This site on a Streptomyces phosphopantetheine-binding protein poses a problem of mixed chemistry. Its short helices and loops set nonpolar side chains and an aromatic ring among aspartates, small hydroxyl groups and glycine-rich backbone. A binder has to cover the greasy parts without leaving the polar groups stripped of water and unpartnered.

Target sequence: MTPVAAHLAQARDLLRGCLRPPSMSDLISDTDLLAYAGVDSLATIQLIARCEAVLDRPLTPHEAGGLDSITAVAELLATSPAAGTGTSTEGTSERGRA

Starting antibody Fv: VH: QVQLVQSGAEVKKPGSSVKVSCKASGGTISNLVISWVRQAPGQGLEWMGWIFSKFGNTNYAQKFQGRVIITADESSNTAYMELNSLKSEDTAVYYCAKVGSARDPGGSPGGRGGLDIWGQGTMVTVSS VL: DIVLTQTPLSLPVSLGDQASISCRSSQSLLNILIPNSLHWYLQKPGQSPKLLIYKVSNRASGVPDRFSGSGSGTDFTLKISRVEAEDLGVYFCSQDDFFMRETFGAGTKLELK

Structure prediction before any mutation:
């Protein structure tokens, strides 16, 4: 299983919270281009905000502009290995005393 | 690899309509976003519209709104562009092209791709 | 609506020259709703356009590394480090807005002196 595959369900859940109705996310395949599937600008702004909340940081313009599929959201989430719990530095980074 | 093959050249009179076909192979038309772009002789590229038939979604350039109809037939794996009320100014080569996706070979997943696969073009000549 | 202005419209070169083509957008392409979705195409005589560069700086499959793209906001550049005969033709920049509406520049003809 790839790190991306491990985040697909989380990515779909984030998108689901942005859609009216939320069940629209069930019609969208992981690789479908979201804007062409009908995900509008308001939903996209909300998706960016939800990704920022999970990662606990702002997205760069490149990252924000790259969220064109559920797979792309999963790839973004996978770039933060510790983000699965909402904290990225617990344990190992404690030895850095920062 | 997706390929797009278009119908042959057409000669039309002003006021008539033309329907250009774009047959996909190596992929299912309902999973593709197909964009239509035209080029008048010696001129640049002009976007006409796109279709994502899986969702029944289309978008047409304002210039062509009301005259262009873009459809797809899943049983024949073919997209169509119909342009009505033809004028001499509509003389052009008409292209179908696929919008790039996260599945593109060597491509960046999650990016908004350009038009990565193009048909060969269909010359439509409108003359009296 | 976004207008893309290409300069120059014609660029005469000798083989082996470096070439540089500019595309300027009437509005910034760097914002939350319209991220940098600027692309470059080459159309050789008698052929369909072919994608060269997508999303400002990413080379499409099979495109040689002598092609590079750069820029952000309103100003974008395509560079060819050493022009070869197969590079001759018309270069178009394009952008996709968030509603997936496409706009093309008028083109730049790269031709031998």
């Amino acid at each position: 299983m790839t790190p991306v595959a491990a985040h697909l369900a989380q990515a779909r859940d984030l998108l689901r919270g942005c859609l009216r109705p939320p069940s629209m996310s069930d019609l969208i395949s992981d690789t479908d281009l979201l804007a062409y599937a009908g995900v509008d600008s308001l939903a996209t702004i909300q998706l960016i905000a939800r990704c920022e909340a999970v990662l606990d940081r702002p997205l760069t313009p490149h990252e924000a502009g790259g969220l064109d599929s559920i797979t792309a959201v999963a790839e973004l989430l996978a770039t933060s290995p510790a983000a699965g719990t909402g904290t990225s530095t617990e344990g190992t980074s404690e030895r850095g005393r920062a | 690899q997706v390929q797009l093959v278009q119908s042959g050249a057409e000669v039309k009179k002003p006021g008539s309509s033309v329907k250009v076909s774009c047959k996909a192979s190596g992929g299912t038309i309902s999973n593709l976003v197909i964009s239509w772009v035209r080029q008048a002789p010696g001129q640049g590229l002009e976007w006409m519209g796109w279709i994502f038939s899986k969702f029944g979604n289309t978008n047409y350039a304002q210039k062509f709104q009301g005259r262009v109809i873009i459809t797809a037939d899943e049983s024949s794996n073919t997209a169509y562009m119909e342009l009505n009320s033809l004028k001499s100014e509509d003389t052009a080569v008409y292209y179908c092209a696929k919008v790039g996706s996260a599945r593109d070979p060597g491509g960046s997943p999650g990016g908004r791709g350009g038009l990565d696969i193009w048909g060969q073009g269909t010359m439509v000549t409108v003359s009296s | 609506d976004i207008v893309l202005t290409q300069t120059p419209l014609s660029l005469p070169v000798s083989l082996g020259d470096q070439a540089s083509i500019s595309c300027r957008s009437s509005q910034s392409l760097l914002n939350i709703l319209i991220p940098n979705s600027l692309h470059w195409y080459l159309q050789k005589p008698g052929q369909s356009p072919k994608l060269l560069i997508y999303k400002v700086s990413n080379r499409a499959s099979g495109v040689p590394d002598r092609f590079s793209g750069s820029g952000s906001g309103t100003d974008f550049t395509l560079k060819i480090s050493r022009v070869e005969a197969e590079d001759l033709g018309v270069y178009f920049c394009s952008q996709d807005d968030f509603f997936m509406r496409e706009t093309f520049g008028a083109g730049t003809k790269l031709e031998l002196k």

Numbering runs sequentially along each chain. Binder residues are labelled heavy or light, and all others belong to the target. Every structure and every effect on binding here is computed, and none is measured.

In the starting model, heavy Val33, Trp50, Phe52 and Val99 surround Tyr36, with heavy Phe55 against the neighbouring Leu27, Ile28, Asp32 and Ala37. Heavy Lys54 and Asn57 supply polar bonds, while the light chain reaches Ser41, Ile45, Pro61 and Gly65. This design is the first incumbent, the running best from which each mutant is made and against which it is judged.

## Mutant 1

With heavy Trp50Phe and Phe52Ile and light Phe98Tyr and Met100Tyr, predicted affinity falls steeply. Both heavy rings and light Met100 lie against Tyr36 in the incumbent, and light Phe98 meets Ser41. The mutant has no reliable pose, so its contacts are unknown. Reshaping so much of the tyrosine's surroundings may spoil the fit.

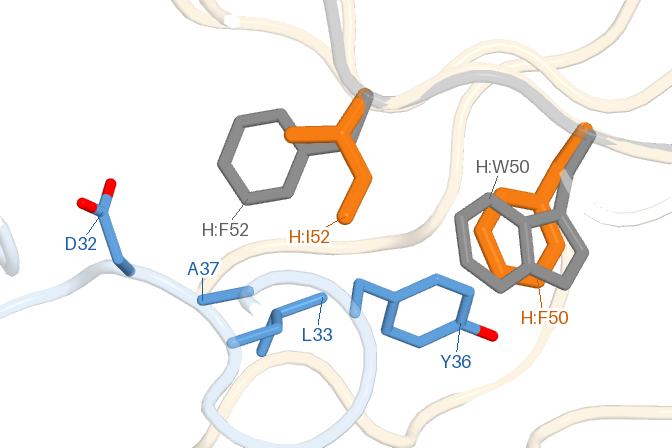
Heavy Phe52Ile and Trp50Phe laid onto the earlier pose near Asp32, Tyr36 and Ala37, with old side chains gray, new ones orange and target residues blue. Each close-up shows one of several predicted models, with close polar atoms joined by dashes; the description keeps to bonds found in a majority of the models.

## Mutant 2

Heavy Val99Trp, Arg103Asn and Gly110Tyr with light Pro35Gln score far below the incumbent. Heavy Val99 originally sits against Leu33 and Tyr36, heavy Arg103 against Thr31 and light Pro35 against Gly65, while heavy Gly110 skims the Gly65 to Asp68 stretch. No dependable placement emerges. Large rings in place of small residues could cause crowding.

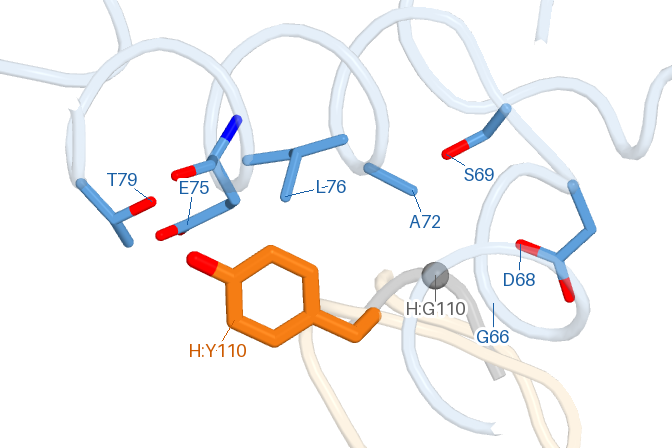
Heavy Gly110Tyr with Gly66, Asp68, Ser69 and Ala72.

## Mutant 3

Predicted affinity drops sharply for heavy Phe55Asp and Gly111Met with light Leu30Ile and Leu33Val, and the docking becomes uncertain. Aspartate would remove the ring covering Leu27, Ile28 and Ala37 and bring a negative charge near Asp32, a plausible double penalty. The other mutations alter light-chain packing on Pro61 and Ile45 and add bulk near Gly66.

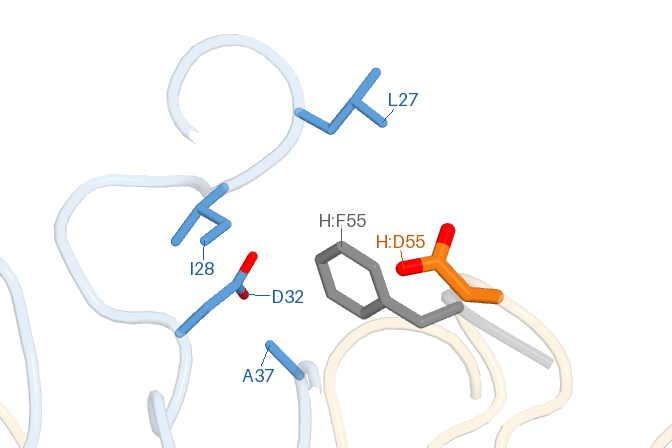
Heavy Phe55Asp overlaid on the earlier pose beside Leu27, Ile28, Asp32 and Ala37.

## Mutant 4

Four heavy mutations, Val33Ile, Phe55Trp, Ala102Asp and Gly111Phe, score well below the incumbent. The model cannot settle on a pose. Every side chain grows, including those that meet Tyr36 and the Leu27 patch, and the new aspartate replaces an alanine that grazes Ser69, next to acidic Asp68. Either crowding or repulsion could contribute.

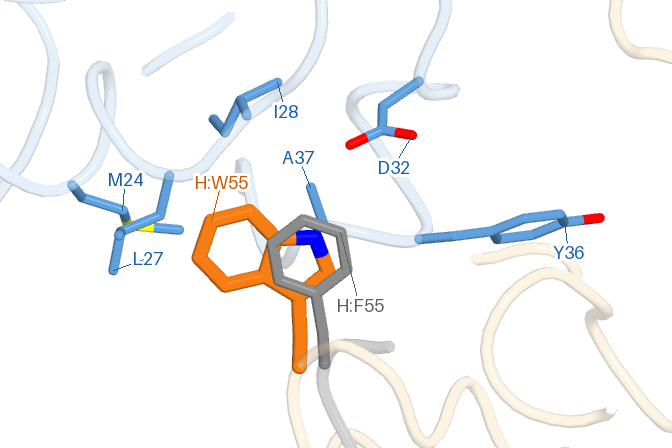
Heavy Phe55Trp with Met24, Leu27, Ile28, Tyr36 and Ala37.

## Mutant 5

Pairing heavy Trp50Ile with heavy Arg112Lys brings a large fall in predicted affinity, with no trustworthy pose. Heavy Arg112 only brushes Asp68, and lysine keeps its charge. Suspicion therefore leans toward losing the broad indole against Tyr36, though the two mutations are not tested apart.

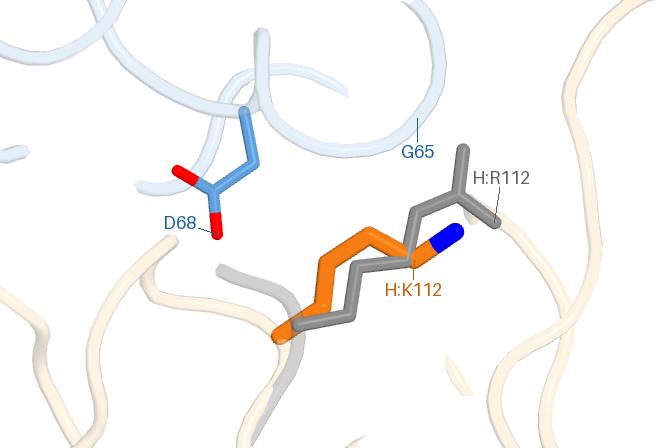
Heavy Arg112Lys placed on the earlier pose near Gly65 and Asp68.

## Mutant 6

Heavy Trp50Met with light Ile32Phe, Leu33Gln and Lys55Asn scores below the incumbent. Heavy Met50 still meets Tyr36, but polar light Gln33 only grazes Ile45, where leucine packs properly. Light Phe32 finds no steady partner, and light Asn55 loses a faint touch on His62. Elsewhere, light Phe98 gains Ala35, while heavy Asn57 loses its hydrogen bond to the Ala37 backbone. That loss and the thinner nonpolar packing may explain the decline.

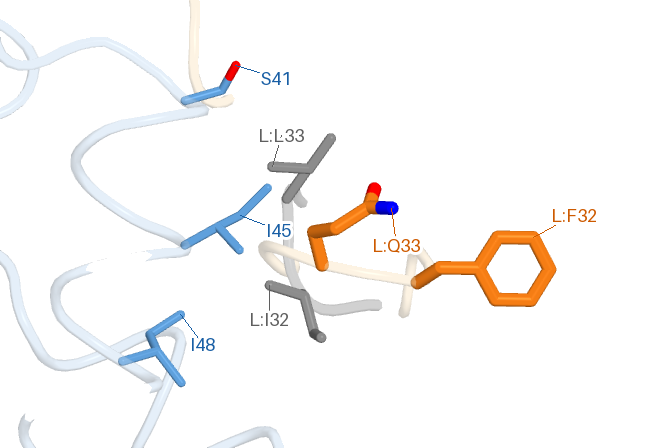
Light Leu33Gln and Ile32Phe with Ser41, Ile45 and Ile48.

## Mutant 7

For heavy Trp50Met, Phe52Met and Phe55Leu with light Phe98Thr, predicted affinity falls a long way. Four rings that cover Tyr36, Ala37, the Leu27 patch and Ser41 disappear, and no credible pose remains. The heavy replacements are still hydrophobic, which suggests that greasiness alone may not substitute for flat, rigid surfaces.

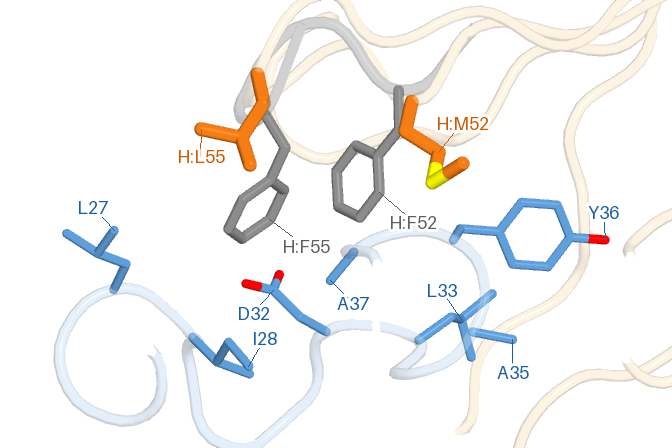
Heavy Phe55Leu and Phe52Met on the earlier pose, with Leu27, Ile28, Tyr36 and Ala37.

## Mutant 8

The combination of heavy Val33Ile, Phe55His and Val99Trp with light Lys55Leu scores far below the incumbent, and its placement is unresolved. Both valines beside Tyr36 grow, and a smaller, more polar ring replaces the one on Leu27 and Ile28. Light Lys55 has just a marginal contact with His62 to lose, so the heavy mutations seem likelier causes.

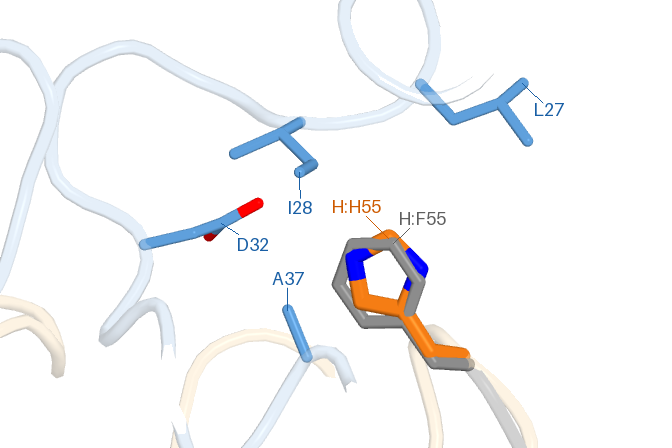
Heavy Phe55His superimposed on the earlier pose by Leu27, Ile28, Asp32 and Ala37.

## Mutant 9

Heavy Val99Trp and Gly111Gln lower predicted affinity severely, again without a reliable pose. Tryptophan may not fit where valine meets Leu33 and Tyr36, an idea consistent with mutants 2 and 8. However, every replacement of heavy Gly111, which skims Gly66 and Asp68, also belongs to a poor mutant, so blame stays open.

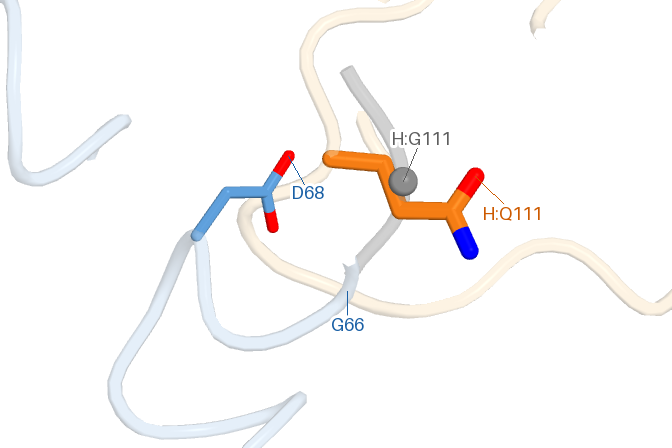
Heavy Gly111Gln set on the earlier pose near Gly66 and Asp68.

## Mutant 10

With heavy Ser101Thr and light Phe99Pro, predicted affinity rises substantially. Heavy 101 trades packing on Leu33 for packing on Thr31, while light 99 has no steady target contact before or after. The pose shifts: light Lys55 forms a salt bridge with Asp68, light Phe98 gains Ala35, and heavy Val99 leaves Leu33. Branched threonine and rigid proline may favor loop shapes that seat the Fv better, but their shares cannot be separated. Both carry forward in the new incumbent, where heavy Arg112 also pairs with Asp68.

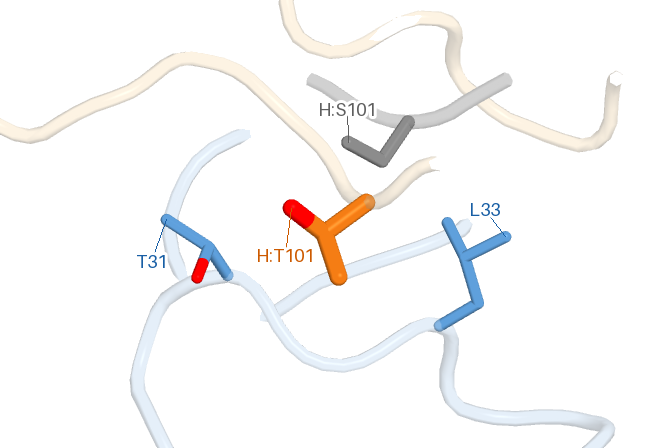
Heavy Ser101Thr with Thr31 and Leu33.

## Mutant 11

Heavy Phe52Ile, Phe55Lys and Arg112Tyr with light Pro35Ser score far below the new incumbent. No convincing pose survives. The mutations remove the rings over Tyr36, Ala37 and Leu27, the charge that heavy Arg112 offers Asp68, and the proline against Gly65. Any of these losses could be costly.

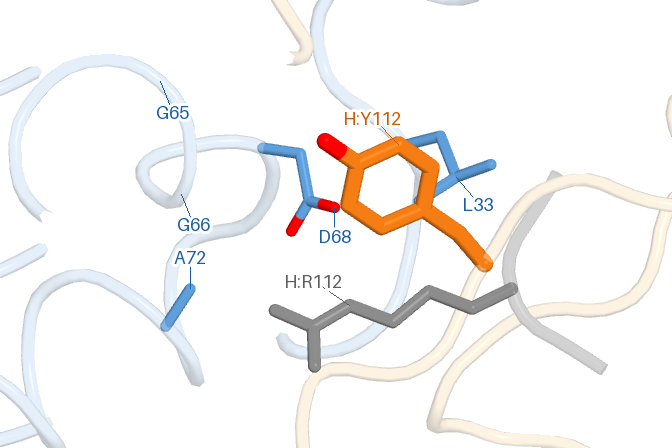
Heavy Arg112Tyr laid over the earlier pose near Leu33, Gly66 and Asp68.

## Mutant 12

Light Ile32Val and Pro35Ile leave predicted affinity about level. Light Ile35 packs on Gly65 as proline does, and light Val32 keeps a faint touch on Ile48 while losing those on Ala64 and Gly65. Heavy Val99, Thr101 and Arg112 all gain contact with Leu33, to no net benefit. This edge appears to tolerate some nonpolar exchanges, and the incumbent stays.

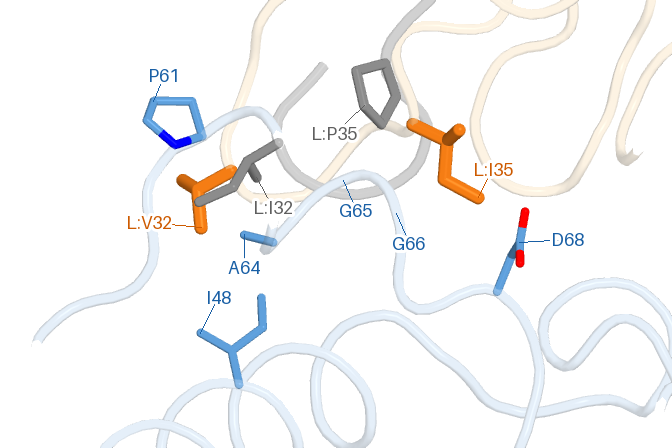
Light Pro35Ile and Ile32Val with Ile48, Ala64 and Gly65.

## Mutant 13

Heavy Ala102Gly with light Ile32Phe, Asp96Ala and Met100Gln scores roughly even with the incumbent. Heavy 102 loses its packing and backbone hydrogen bond with Thr31, light 32 loses its faint contacts, and light Phe98 leaves Ala35. Light Gln100 meets Ala35 and Tyr36, where methionine has no steady contact in this incumbent, and light 96 still grazes Tyr36. Gains and losses may cancel, and none of the mutations is kept.

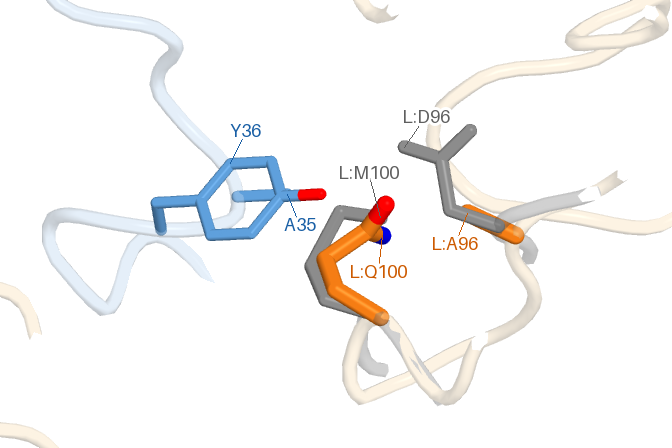
Light Met100Gln and Asp96Ala with Ala35 and Tyr36.

## Mutant 14

Predicted affinity rises with heavy Ala102Leu and Ser108Glu and light Pro35Gly and Asn36Thr. Heavy Leu102 gives up alanine's contacts with Thr31 and reaches Thr71 and Ala72, whose methyl groups suit a nonpolar partner. Light Gly35 replaces proline's packing on Gly65 with a backbone hydrogen bond, perhaps helped by glycine's flexibility and free amide hydrogen. Heavy 108 and light 36 make no steady contact in either form. No single mutation can claim the gain, and all four enter the incumbent.

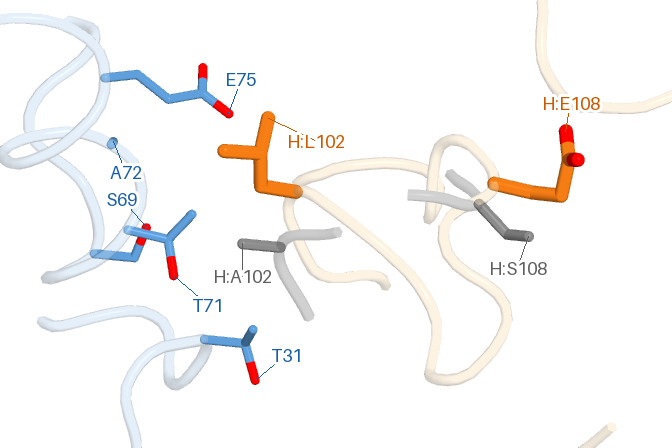
Heavy Ala102Leu and Ser108Glu with Thr31, Thr71 and Ala72.

## Mutant 15

Heavy Phe52Pro, Val99Pro, Thr101Val and Arg112Ile send predicted affinity far down. The pose shifts. Heavy Pro52 keeps Tyr36 but loses Asp32 and Ala37, heavy Pro99 hardly reaches Tyr36, and heavy Val101 moves from Thr31 to Leu33. Heavy Ile112 lies on Ala35 and Tyr36, abandoning arginine's bonds to Asp68 and the Gly66 backbone.

Heavy Trp50 and Asn57 also lose Tyr36, and heavy Lys54 loses Ser29. New contacts from heavy Phe55 to Tyr36, heavy Arg103 to Asp68 and heavy Pro109 to Gly65 apparently cannot replace the original arrangement.

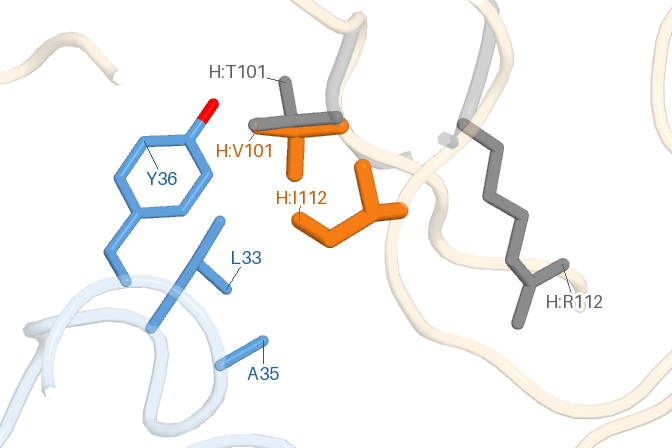
Heavy Arg112Ile and Thr101Val near Leu33, Ala35 and Tyr36, with the old binder laid onto the new pose.

## Mutant 16

A mutant carrying heavy Phe52Gly, Gly100Ile, Thr101Ile and Leu102Tyr scores far below the incumbent. It cannot be placed with confidence. Glycine removes the ring against Asp32, Tyr36 and Ala37, while three consecutive residues grow near Leu33, Thr31 and Thr71. A gap in one place and crowding in another is a reasonable guess.

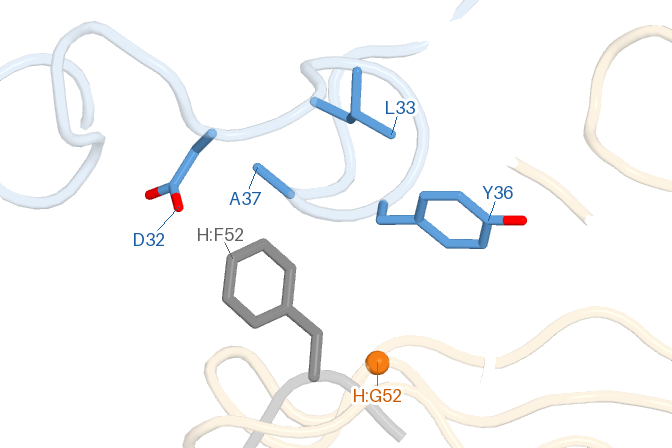
Heavy Phe52Gly with Asp32, Leu33, Tyr36 and Ala37.

## Mutant 17

Under heavy Lys54Tyr and Leu102Ser, predicted affinity falls. Heavy Tyr54 packs on Leu27 but forfeits lysine's salt bridge with Asp32 and hydrogen bond to Ser29. Heavy Ser102 leaves Thr71 and Ala72 and hydrogen-bonds to Ser69 and the Thr31 backbone. Such bonds must compete with water, and they may not repay the lost charge pair and nonpolar cover.

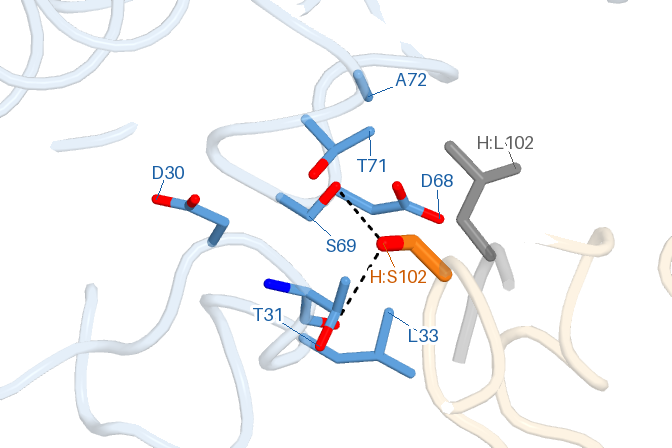
Heavy Leu102Ser with Thr31, Ser69, Thr71 and Ala72.

## Mutant 18

Heavy Asn31Leu, Phe55Tyr and Asn57Asp with light Gly35Arg score far below the incumbent, leaving no dependable pose. Aspartate lacks the side-chain donor that heavy Asn57 can offer the Tyr36 and Ala37 backbone, and arginine could disturb the close approach to Gly65. Tyrosine adds a hydroxyl near the Leu27 patch, and leucine replaces a polar residue skirting Ser29 and Asp32. Their individual costs are unknown.

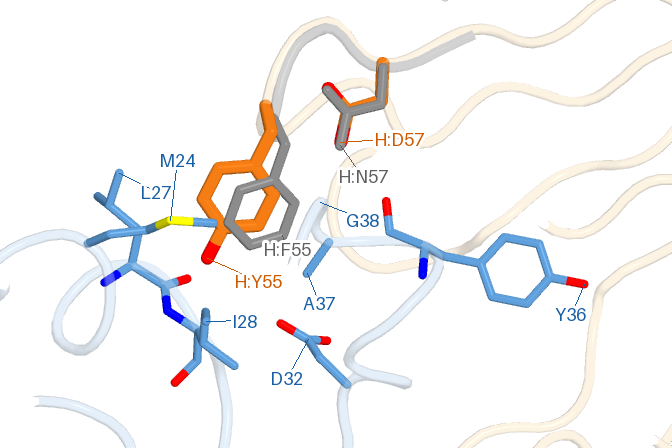
Heavy Phe55Tyr and Asn57Asp on the earlier pose, with Leu27, Ile28, Tyr36 and Ala37.

## The final design

Mutant 14 is the best overall, with a confidently modelled interface and predicted affinity far above the start. It carries heavy Ser101Thr, Ala102Leu and Ser108Glu and light Pro35Gly, Asn36Thr and Phe99Pro.

Final sequence: VH: QVQLVQSGAEVKKPGSSVKVSCKASGGTISNLVISWVRQAPGQGLEWMGWIFSKFGNTNYAQKFQGRVIITADESSNTAYMELNSLKSEDTAVYYCAKVGTLRDPGGEPGGRGGLDIWGQGTMVTVSS VL: DIVLTQTPLSLPVSLGDQASISCRSSQSLLNILIGTSLHWYLQKPGQSPKLLIYKVSNRASGVPDRFSGSGSGTDFTLKISRVEAEDLGVYFCSQDDFPMRETFGAGTKLELK

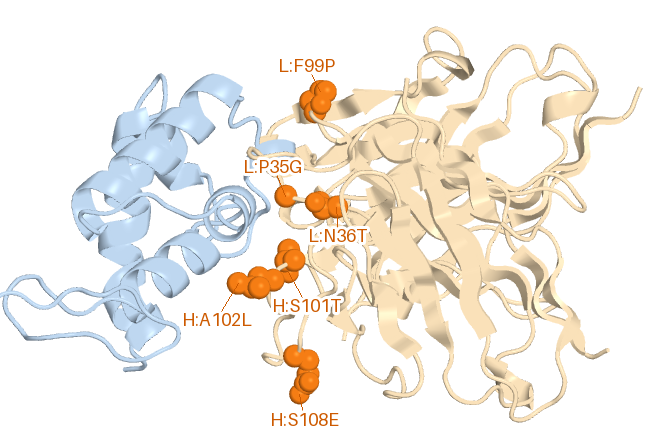
The whole final complex, with the target pale blue, the binder pale orange and side chains that differ from the start as orange spheres.

## What this target wants

The predictions favor a nonpolar enclosure for Tyr36: rings at heavy Trp50 and Phe52, compact valines at heavy 33 and 99, and light Met100 alongside. Heavy Phe55 extends it over Leu27, Ile28 and Ala37, and light Phe98 covers Ala35, Asp40 and Ser41. Heavy Thr101 meets Thr31, and heavy Leu102 offers an aliphatic surface to Thr71 and Ala72.

Around this core, the favored design answers acids with positive charge, heavy Lys54 for Asp32 and heavy Arg112 and light Lys55 for Asp68. It also partners exposed backbone, with heavy Asn57 at Tyr36 and Ala37 and the main chain of light Ile32 and Gly35 at Gly65. Proline at light 99 may help indirectly through loop shape.

The predictions disfavor replacing the rings at heavy 50, 52 and 55, even conservatively, adding bulk at heavy 99 or 111, and giving up the charge pairs. Since every mutant changes several residues at once, these preferences are inferences from combinations, and whether any of the designs really binds remains unknown.